A surface that mixes positive charges with nonpolar patches poses a double problem: a binder must cover the nonpolar atoms without stranding charged groups away from water. The target here was a bacterial RNA-binding S4 domain-containing protein, and its site set arginines and lysines among small polar and hydrophobic side chains. All structures and binding effects described here were computed, not measured.

Target sequence: MRLDVWLSKVCLVRSRSQAKAGCHSGKILLGDAPVKESHELRPGEELTLIFPQRELRLRVLDIPAGNVARRDAPSYYALLGERTLPREF

Starting minibinder, 65 residues: QSTREQFREVVRIATEIASRLGPAGRREAEDNIFWWKLDFEHDPNEDVVDEMREFAEELQRIANQ

The two are predicted to dock like this:
């Protein structure tokens, strides 16, 4: 499944356009490496999501076969960690 | 320009509403606002403005209980 599709289905972004923008701006990473929104995502791969004041690390647990109810979305990944980023001065 | 000005206004509105939510709700709202800001910077268009406006209305309903 494309990374942008997966992120949208599991409610980590609200649209594939957001996922594309995140990948192109370096705010969505495969592990610590750049990734395209078209990347074929597999279980066991790790993603890093970078927000202004924090960074999330997660592992892909499963690829949905169809639509995902919002309440079920967290079952598709494991949150490995969160760290606070310093504010830029 | 109307589209960029509309986007800035919707960002301001959504941010204000988000500041009135509980800690978990505020964090989620701020994450979503961040993704829309990235989207608009990458590809400025009216569809992103409209999507964010709908989100701001959703936040307002949540804030109103």
């Amino acid at each position: 499944m494309r990374l942008d599709v997966w992120l949208s289905k599991v409610c980590l972004v609200r649209s594939r356009s957001q996922a594309k923008a995140g990948c192109h701006s370096g705010k969505i990473l495969l592990g610590d490496a750049p990734v395209k929104e078209s990347h074929e995502l597999r279980p066991g791969e790790e993603l890093t999501l970078i927000f202004p004041q924090r960074e999330l690390r997660l592992r892909v647990l499963d690829i949905p076969a169809g639509n995902v109810a919002r309440r079920d979305a967290p079952s598709y990944y494991a949150l490995l960690g969160e760290r606070t980023l310093p504010r830029e001065f | 320009q109307s589209t960029r000005e509309q986007f800035r206004e919707v960002v301001r509105i959504a941010t204000e509403i988000a500041s009135r939510l509980g800690p978990a709700g505020r964090r989620e709202a701020e994450d979503n606002i961040f993704w829309w800001k990235l989207d608009f910077e990458h590809d400025p268009n009216e569809d992103v403005v409209d999507e964010m406006r709908e989100f701001a209305e959703e936040l307002q309903r949540i804030a109103n209980q």

The binder's second helix supplied most of the starting contacts, while its third helix met target Arg14. Each design was made from, and compared with, the best so far, called the reference. All substitutions were in the binder.

## Design 1: positions 34 and 58

Changing phenylalanine 34 to tryptophan and glutamate 58 to tyrosine gave a design that ranked far worse. Phe34 had rested against target Lys27, Phe51 and Pro52, and Glu58 had formed a salt bridge with target Arg14. The variant could not be placed reliably, so either the bulkier ring or the missing charge might have been responsible.

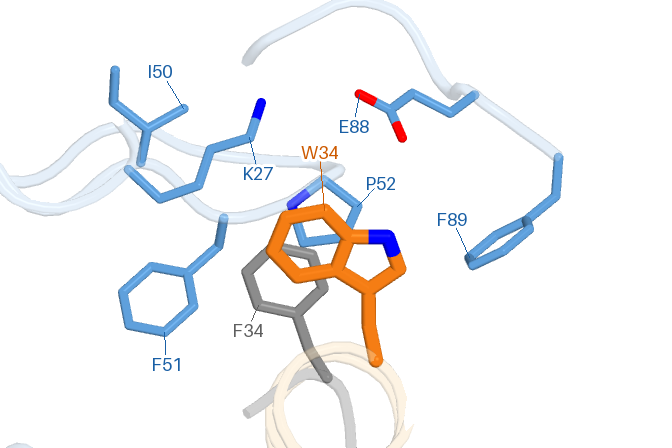
Phenylalanine 34 to tryptophan near target Lys27, Phe51 and Pro52, with the old side chain gray, the new one orange and target residues blue. These views use one predicted model apiece and draw its polar contacts as dashes; the description keeps to bonds found in a majority of the models.

## Design 2: positions 28 and 39

Glutamate 28 to aspartate, with aspartate 39 to leucine, scored below the reference. Asp28, one carbon shorter, lost the salt bridge to target Arg70. Leu39 still touched target Ser17 and Gln18 but could not hydrogen-bond to the serine. The cost could not be assigned to either substitution.

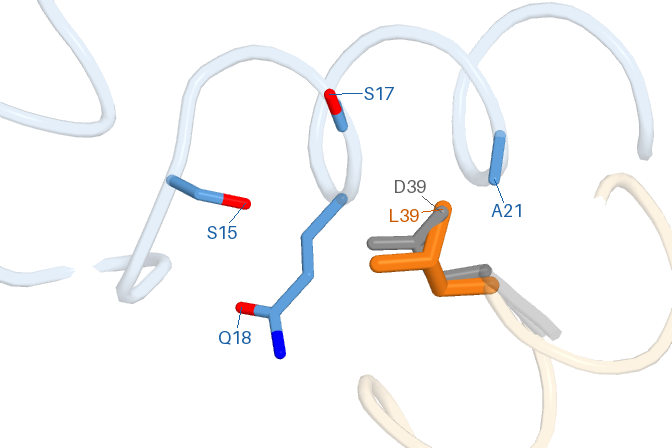
Aspartate 39 to leucine beside target Ser17 and Gln18.

## Design 3: positions 27 and 34

Arginine 27 to leucine and phenylalanine 34 to arginine were together predicted to weaken binding greatly. Arg27 had paired with target Glu82 while lying near the like-charged target Arg54. No dependable complex emerged. Plausibly, a cation at position 34 suited neither target Lys27 nor the nonpolar patch beside it.

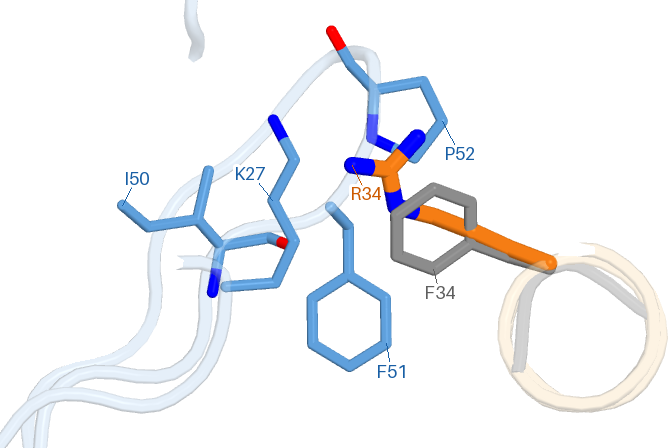
Phenylalanine 34 to arginine, overlaid on the reference pose, near target Lys27, Phe51 and Pro52.

## Design 4: positions 34, 42 and 55

With phenylalanine 34 to alanine, histidine 42 to phenylalanine and phenylalanine 55 to threonine, the design was far less likely to bind, by the model. His42 had touched target Lys20 and Ala21 and hydrogen-bonded to target His24, while Phe55 had lain against target Arg14. The substitutions removed that bonding group and the rings at 34 and 55 at once, and the binding geometry became uncertain.

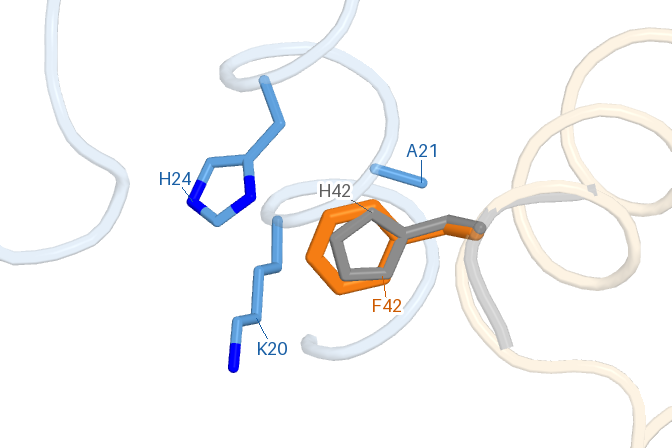
Histidine 42 to phenylalanine, overlaid on the reference pose, near target Lys20, Ala21 and His24.

## Design 5: positions 42 and 55

Histidine 42 to glycine plus phenylalanine 55 to histidine ranked far worse, with no trustworthy pose. Glycine had no side chain to offer target His24 and tends to loosen helices, while histidine offered target Arg14 a smaller, more polar ring. Either might have mattered.

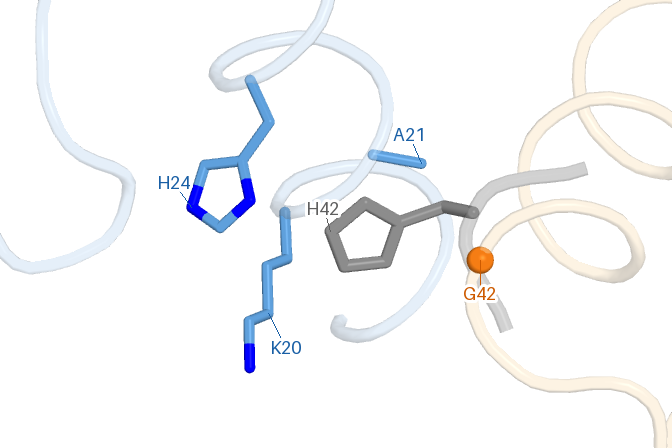
Histidine 42 to glycine near target Lys20, Ala21 and His24.

## Design 6: positions 28, 39 and 55

Combining glutamate 28 to leucine, aspartate 39 to threonine and phenylalanine 55 to tryptophan scored far below the reference. The new contacts could not be established. Possible causes included losing the charge facing target Arg70, placing a branched, helix-disfavoring residue by target Ser17, and crowding target Arg14.

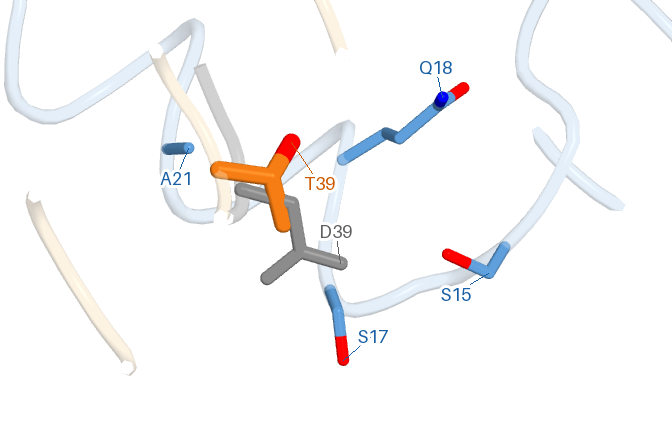
Aspartate 39 to threonine beside target Ser17 and Gln18.

## Design 7: position 55

Phenylalanine 55 to glutamate, alone, was predicted to weaken binding sharply, and left no credible pose. An acid might seem a natural partner for target Arg14, but binder Glu58 already filled that role. The ring probably supplied something else, a flat surface for the arginine or support between the binder's helices.

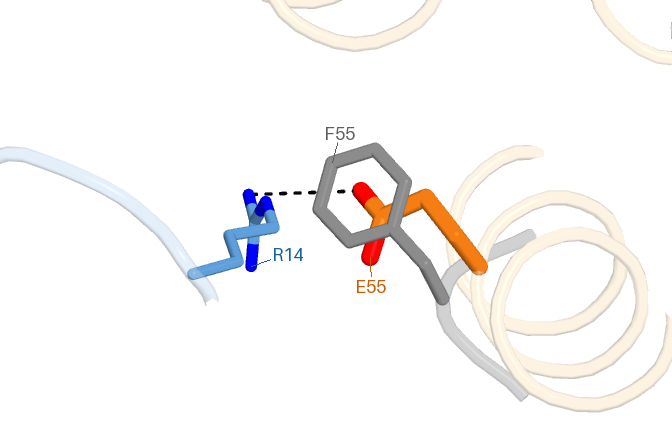
Phenylalanine 55 to glutamate beside target Arg14.

## Design 8: positions 32 and 35

Asparagine 32 to glutamine, with tryptophan 35 to leucine, ranked better and became the reference. Asn32 had hydrogen-bonded to target Arg14. The longer Gln32 still lay against that arginine but bonded to target Gln18 and the backbone of target Leu12. Leu35 kept contact with target Val13, Gln18 and Phe51, giving up Lys27 and Ile28. Extra reach and reduced bulk may have let the helix settle better, though neither was tested alone.

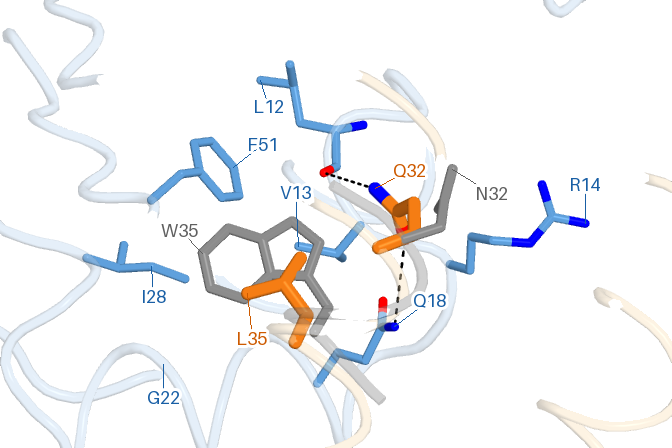
Tryptophan 35 to leucine and asparagine 32 to glutamine among target Leu12, Val13, Arg14, Gln18 and Phe51.

## Design 9: positions 38 and 58

Leucine 38 to aspartate and glutamate 58 to glutamine made the design much less likely to bind, by the model. Leu38 had packed against target Ser25 and Lys27, and a neutral Gln58 could not preserve the salt bridge to target Arg14. With no reliable pose, lost packing and lost charge both remained possible explanations.

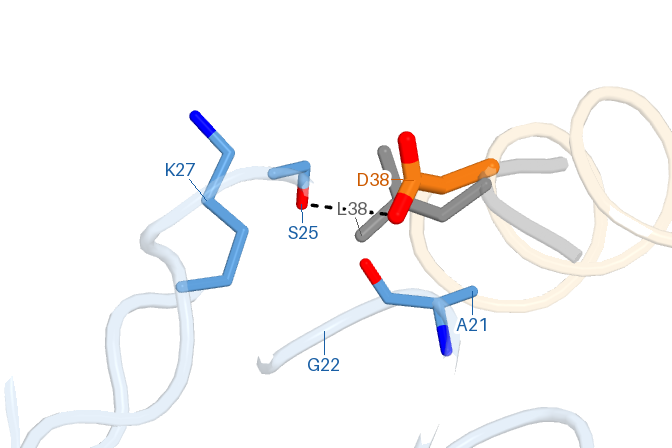
Leucine 38 to aspartate near target Ser25 and Lys27.

## Design 10: positions 34 and 51

The pairing of phenylalanine 34 to valine with glutamate 51 to arginine scored far below the reference, without a convincing complex. Valine was probably too short to span target Lys27, Phe51 and Pro52. Binder Glu51 had only grazed target Ser15, but reversing its charge near a positive surface could also have hurt.

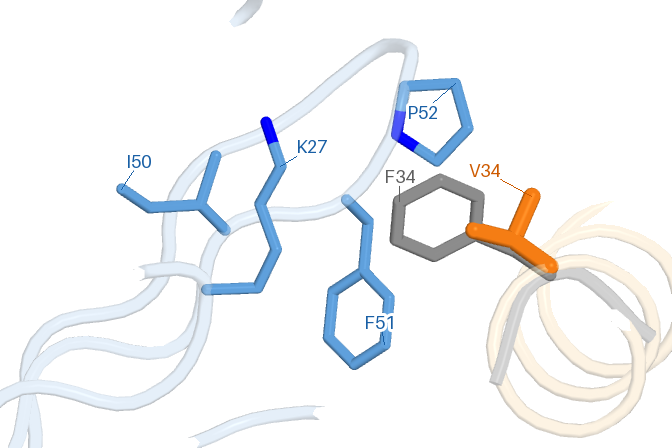
Valine replacing phenylalanine 34, overlaid on the reference pose, near target Lys27, Phe51 and Pro52.

## Design 11: position 39

Aspartate 39 to alanine was predicted to strengthen binding and was carried forward. Ala39 kept touching target Ser17 but gave up the hydrogen bond. Meanwhile, binder Gln32 gained bonds to the backbone of target Arg14 and, through its own backbone, to target Gln18. A small, helix-favoring residue may have allowed a closer fit while avoiding the cost of partly burying an acid.

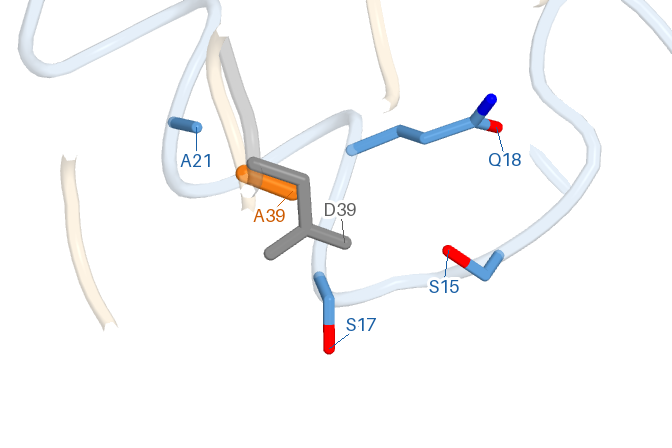
Aspartate 39 to alanine beside target Ser17 and Gln18.

## Design 12: positions 30, 35 and 51

Glutamate 30 to arginine, leucine 35 to serine and glutamate 51 to aspartate together ranked far worse, and the pose was unresolved. The glutamates had only brushed target Gln53 and Ser15, whereas Leu35 had covered target Val13 and Phe51. Losing that nonpolar cover seemed the likeliest cause, although the added positive charge could have contributed.

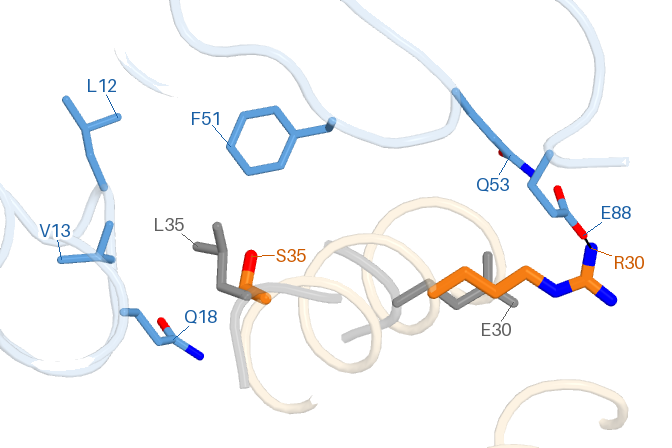
Leucine 35 to serine and glutamate 30 to arginine, with target Val13, Gln18, Phe51 and Gln53.

## Design 13: position 36

Tryptophan 36 to tyrosine scored about level with the reference and was not kept. Either ring lay against target Arg14 and Gln18, suggesting that the smaller one sufficed. Elsewhere, binder Leu38 lost contact with target Ser25.

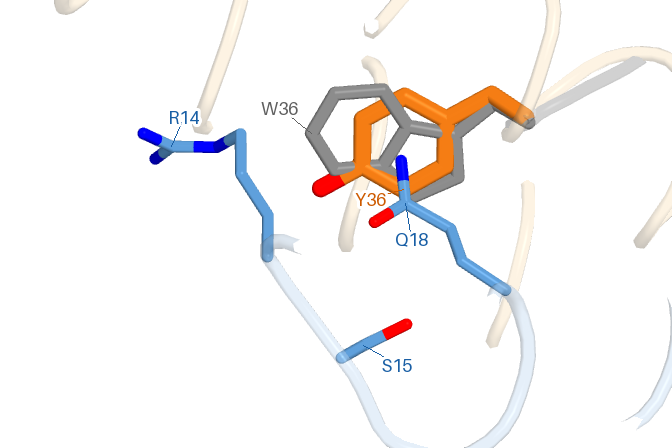
Tryptophan 36 to tyrosine beside target Arg14 and Gln18.

## Design 14: positions 27 and 55

Arginine 27 to glutamine and phenylalanine 55 to tyrosine scored above the reference and were both retained. Arg27, by now without its salt bridge to target Glu82, had sat near the like-charged target Arg54. Gln27 kept that packing without the charge. Tyr55 preserved a ring against target Arg14, and binder Glu28 regained its lapsed salt bridge to target Arg70. Relief of repulsion was a reasonable explanation, but the tyrosine might also have helped.

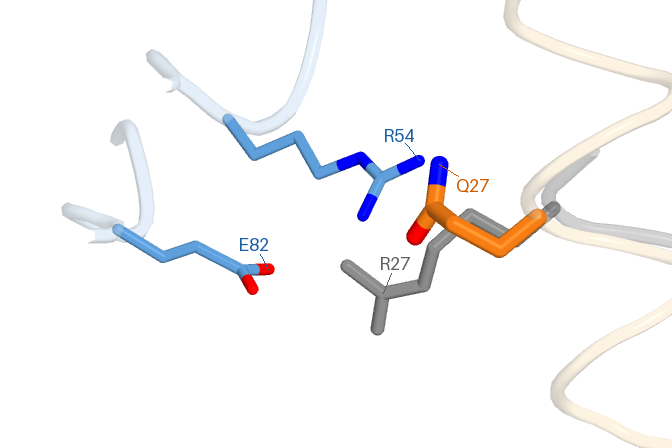
Arginine 27 to glutamine near target Arg54 and Glu82.

## Design 15: positions 31 and 38

Aspartate 31 to valine with leucine 38 to valine ranked far worse. Val31 still touched target Phe51 but lost the salt bridge to target Arg54. The shorter Val38 met target Ala21 instead of Ser25 and Lys27. Both losses, and valine's poor fit to helices, could have contributed.

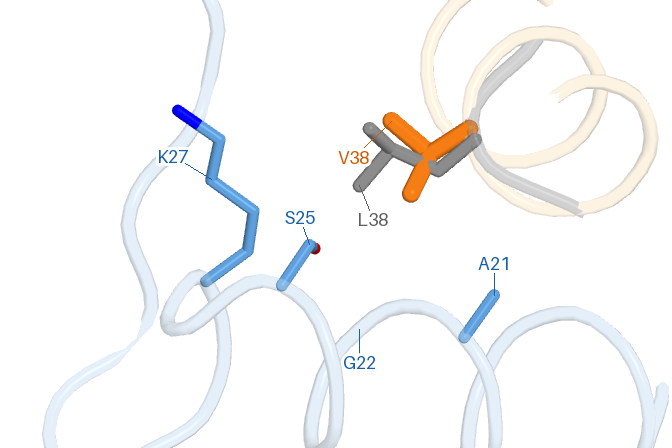
Leucine 38 to valine among target Ala21, Ser25 and Lys27.

## Design 16: positions 16, 36 and 51

Glutamate 16 to glycine, tryptophan 36 to tyrosine and glutamate 51 to glutamine made the design more likely to bind, by the model, and it became the reference. Position 16, in the first helix, had no lasting target contact before or after. Tyr36 stayed against target Arg14 and Gln18. Gln51 merely skimmed target Ser15, to which Glu51 had hydrogen-bonded in the preceding reference, and binder Leu38 left target Ser25. These contacts did not explain the gain.

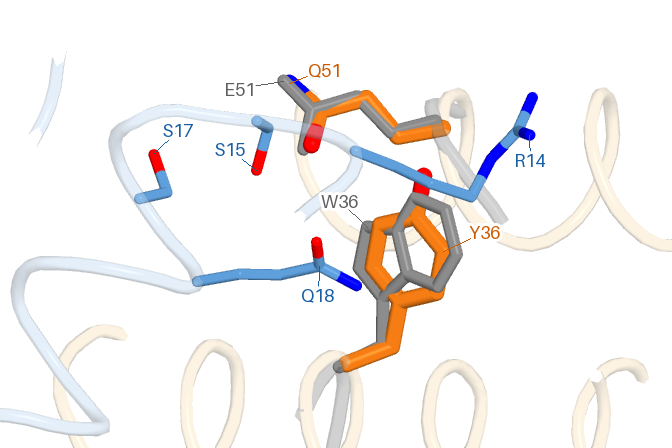
Tryptophan 36 to tyrosine and glutamate 51 to glutamine near target Arg14, Ser15 and Gln18.

## What the predictions favored

Design 16 was the best overall, ranking far better than the start, with a confidently predicted interface.

Final sequence: QSTREQFREVVRIATGIASRLGPAGRQEAEDQIFLYKLAFEHDPNEDVVDQMREYAEELQRIANQ

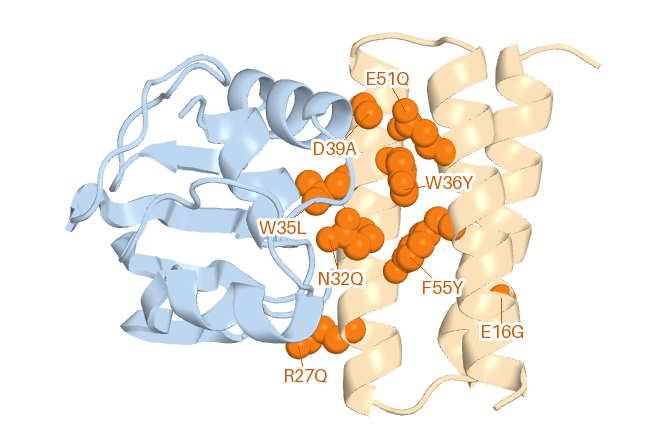
The final complex, with the target pale blue, the binder pale orange and side chains that differ from the start as orange spheres.

The predictions favored a nonpolar center on the binder's second helix: Phe34 and Leu35 against target Phe51, and Leu38 against target Lys27. Around it, binder acids met target arginines, Glu28 with Arg70, Asp31 with Arg54 and Glu58 with Arg14. His42 rested against target Ala21 and His24. Support for these positions came from combined substitutions, so their individual importance remained uncertain.

Target Arg14 was best served by aromatic rings at binder positions 36 and 55 as well as that acid. The better designs also had a glutamine at 32 reaching the target backbone, a small alanine at 39 and a neutral glutamine at 27. The predictions argued against an acid replacing the ring at 55 and, less directly, against resizing Phe34, making the nonpolar center polar, removing the paired acids or placing positive charge beside the target's own.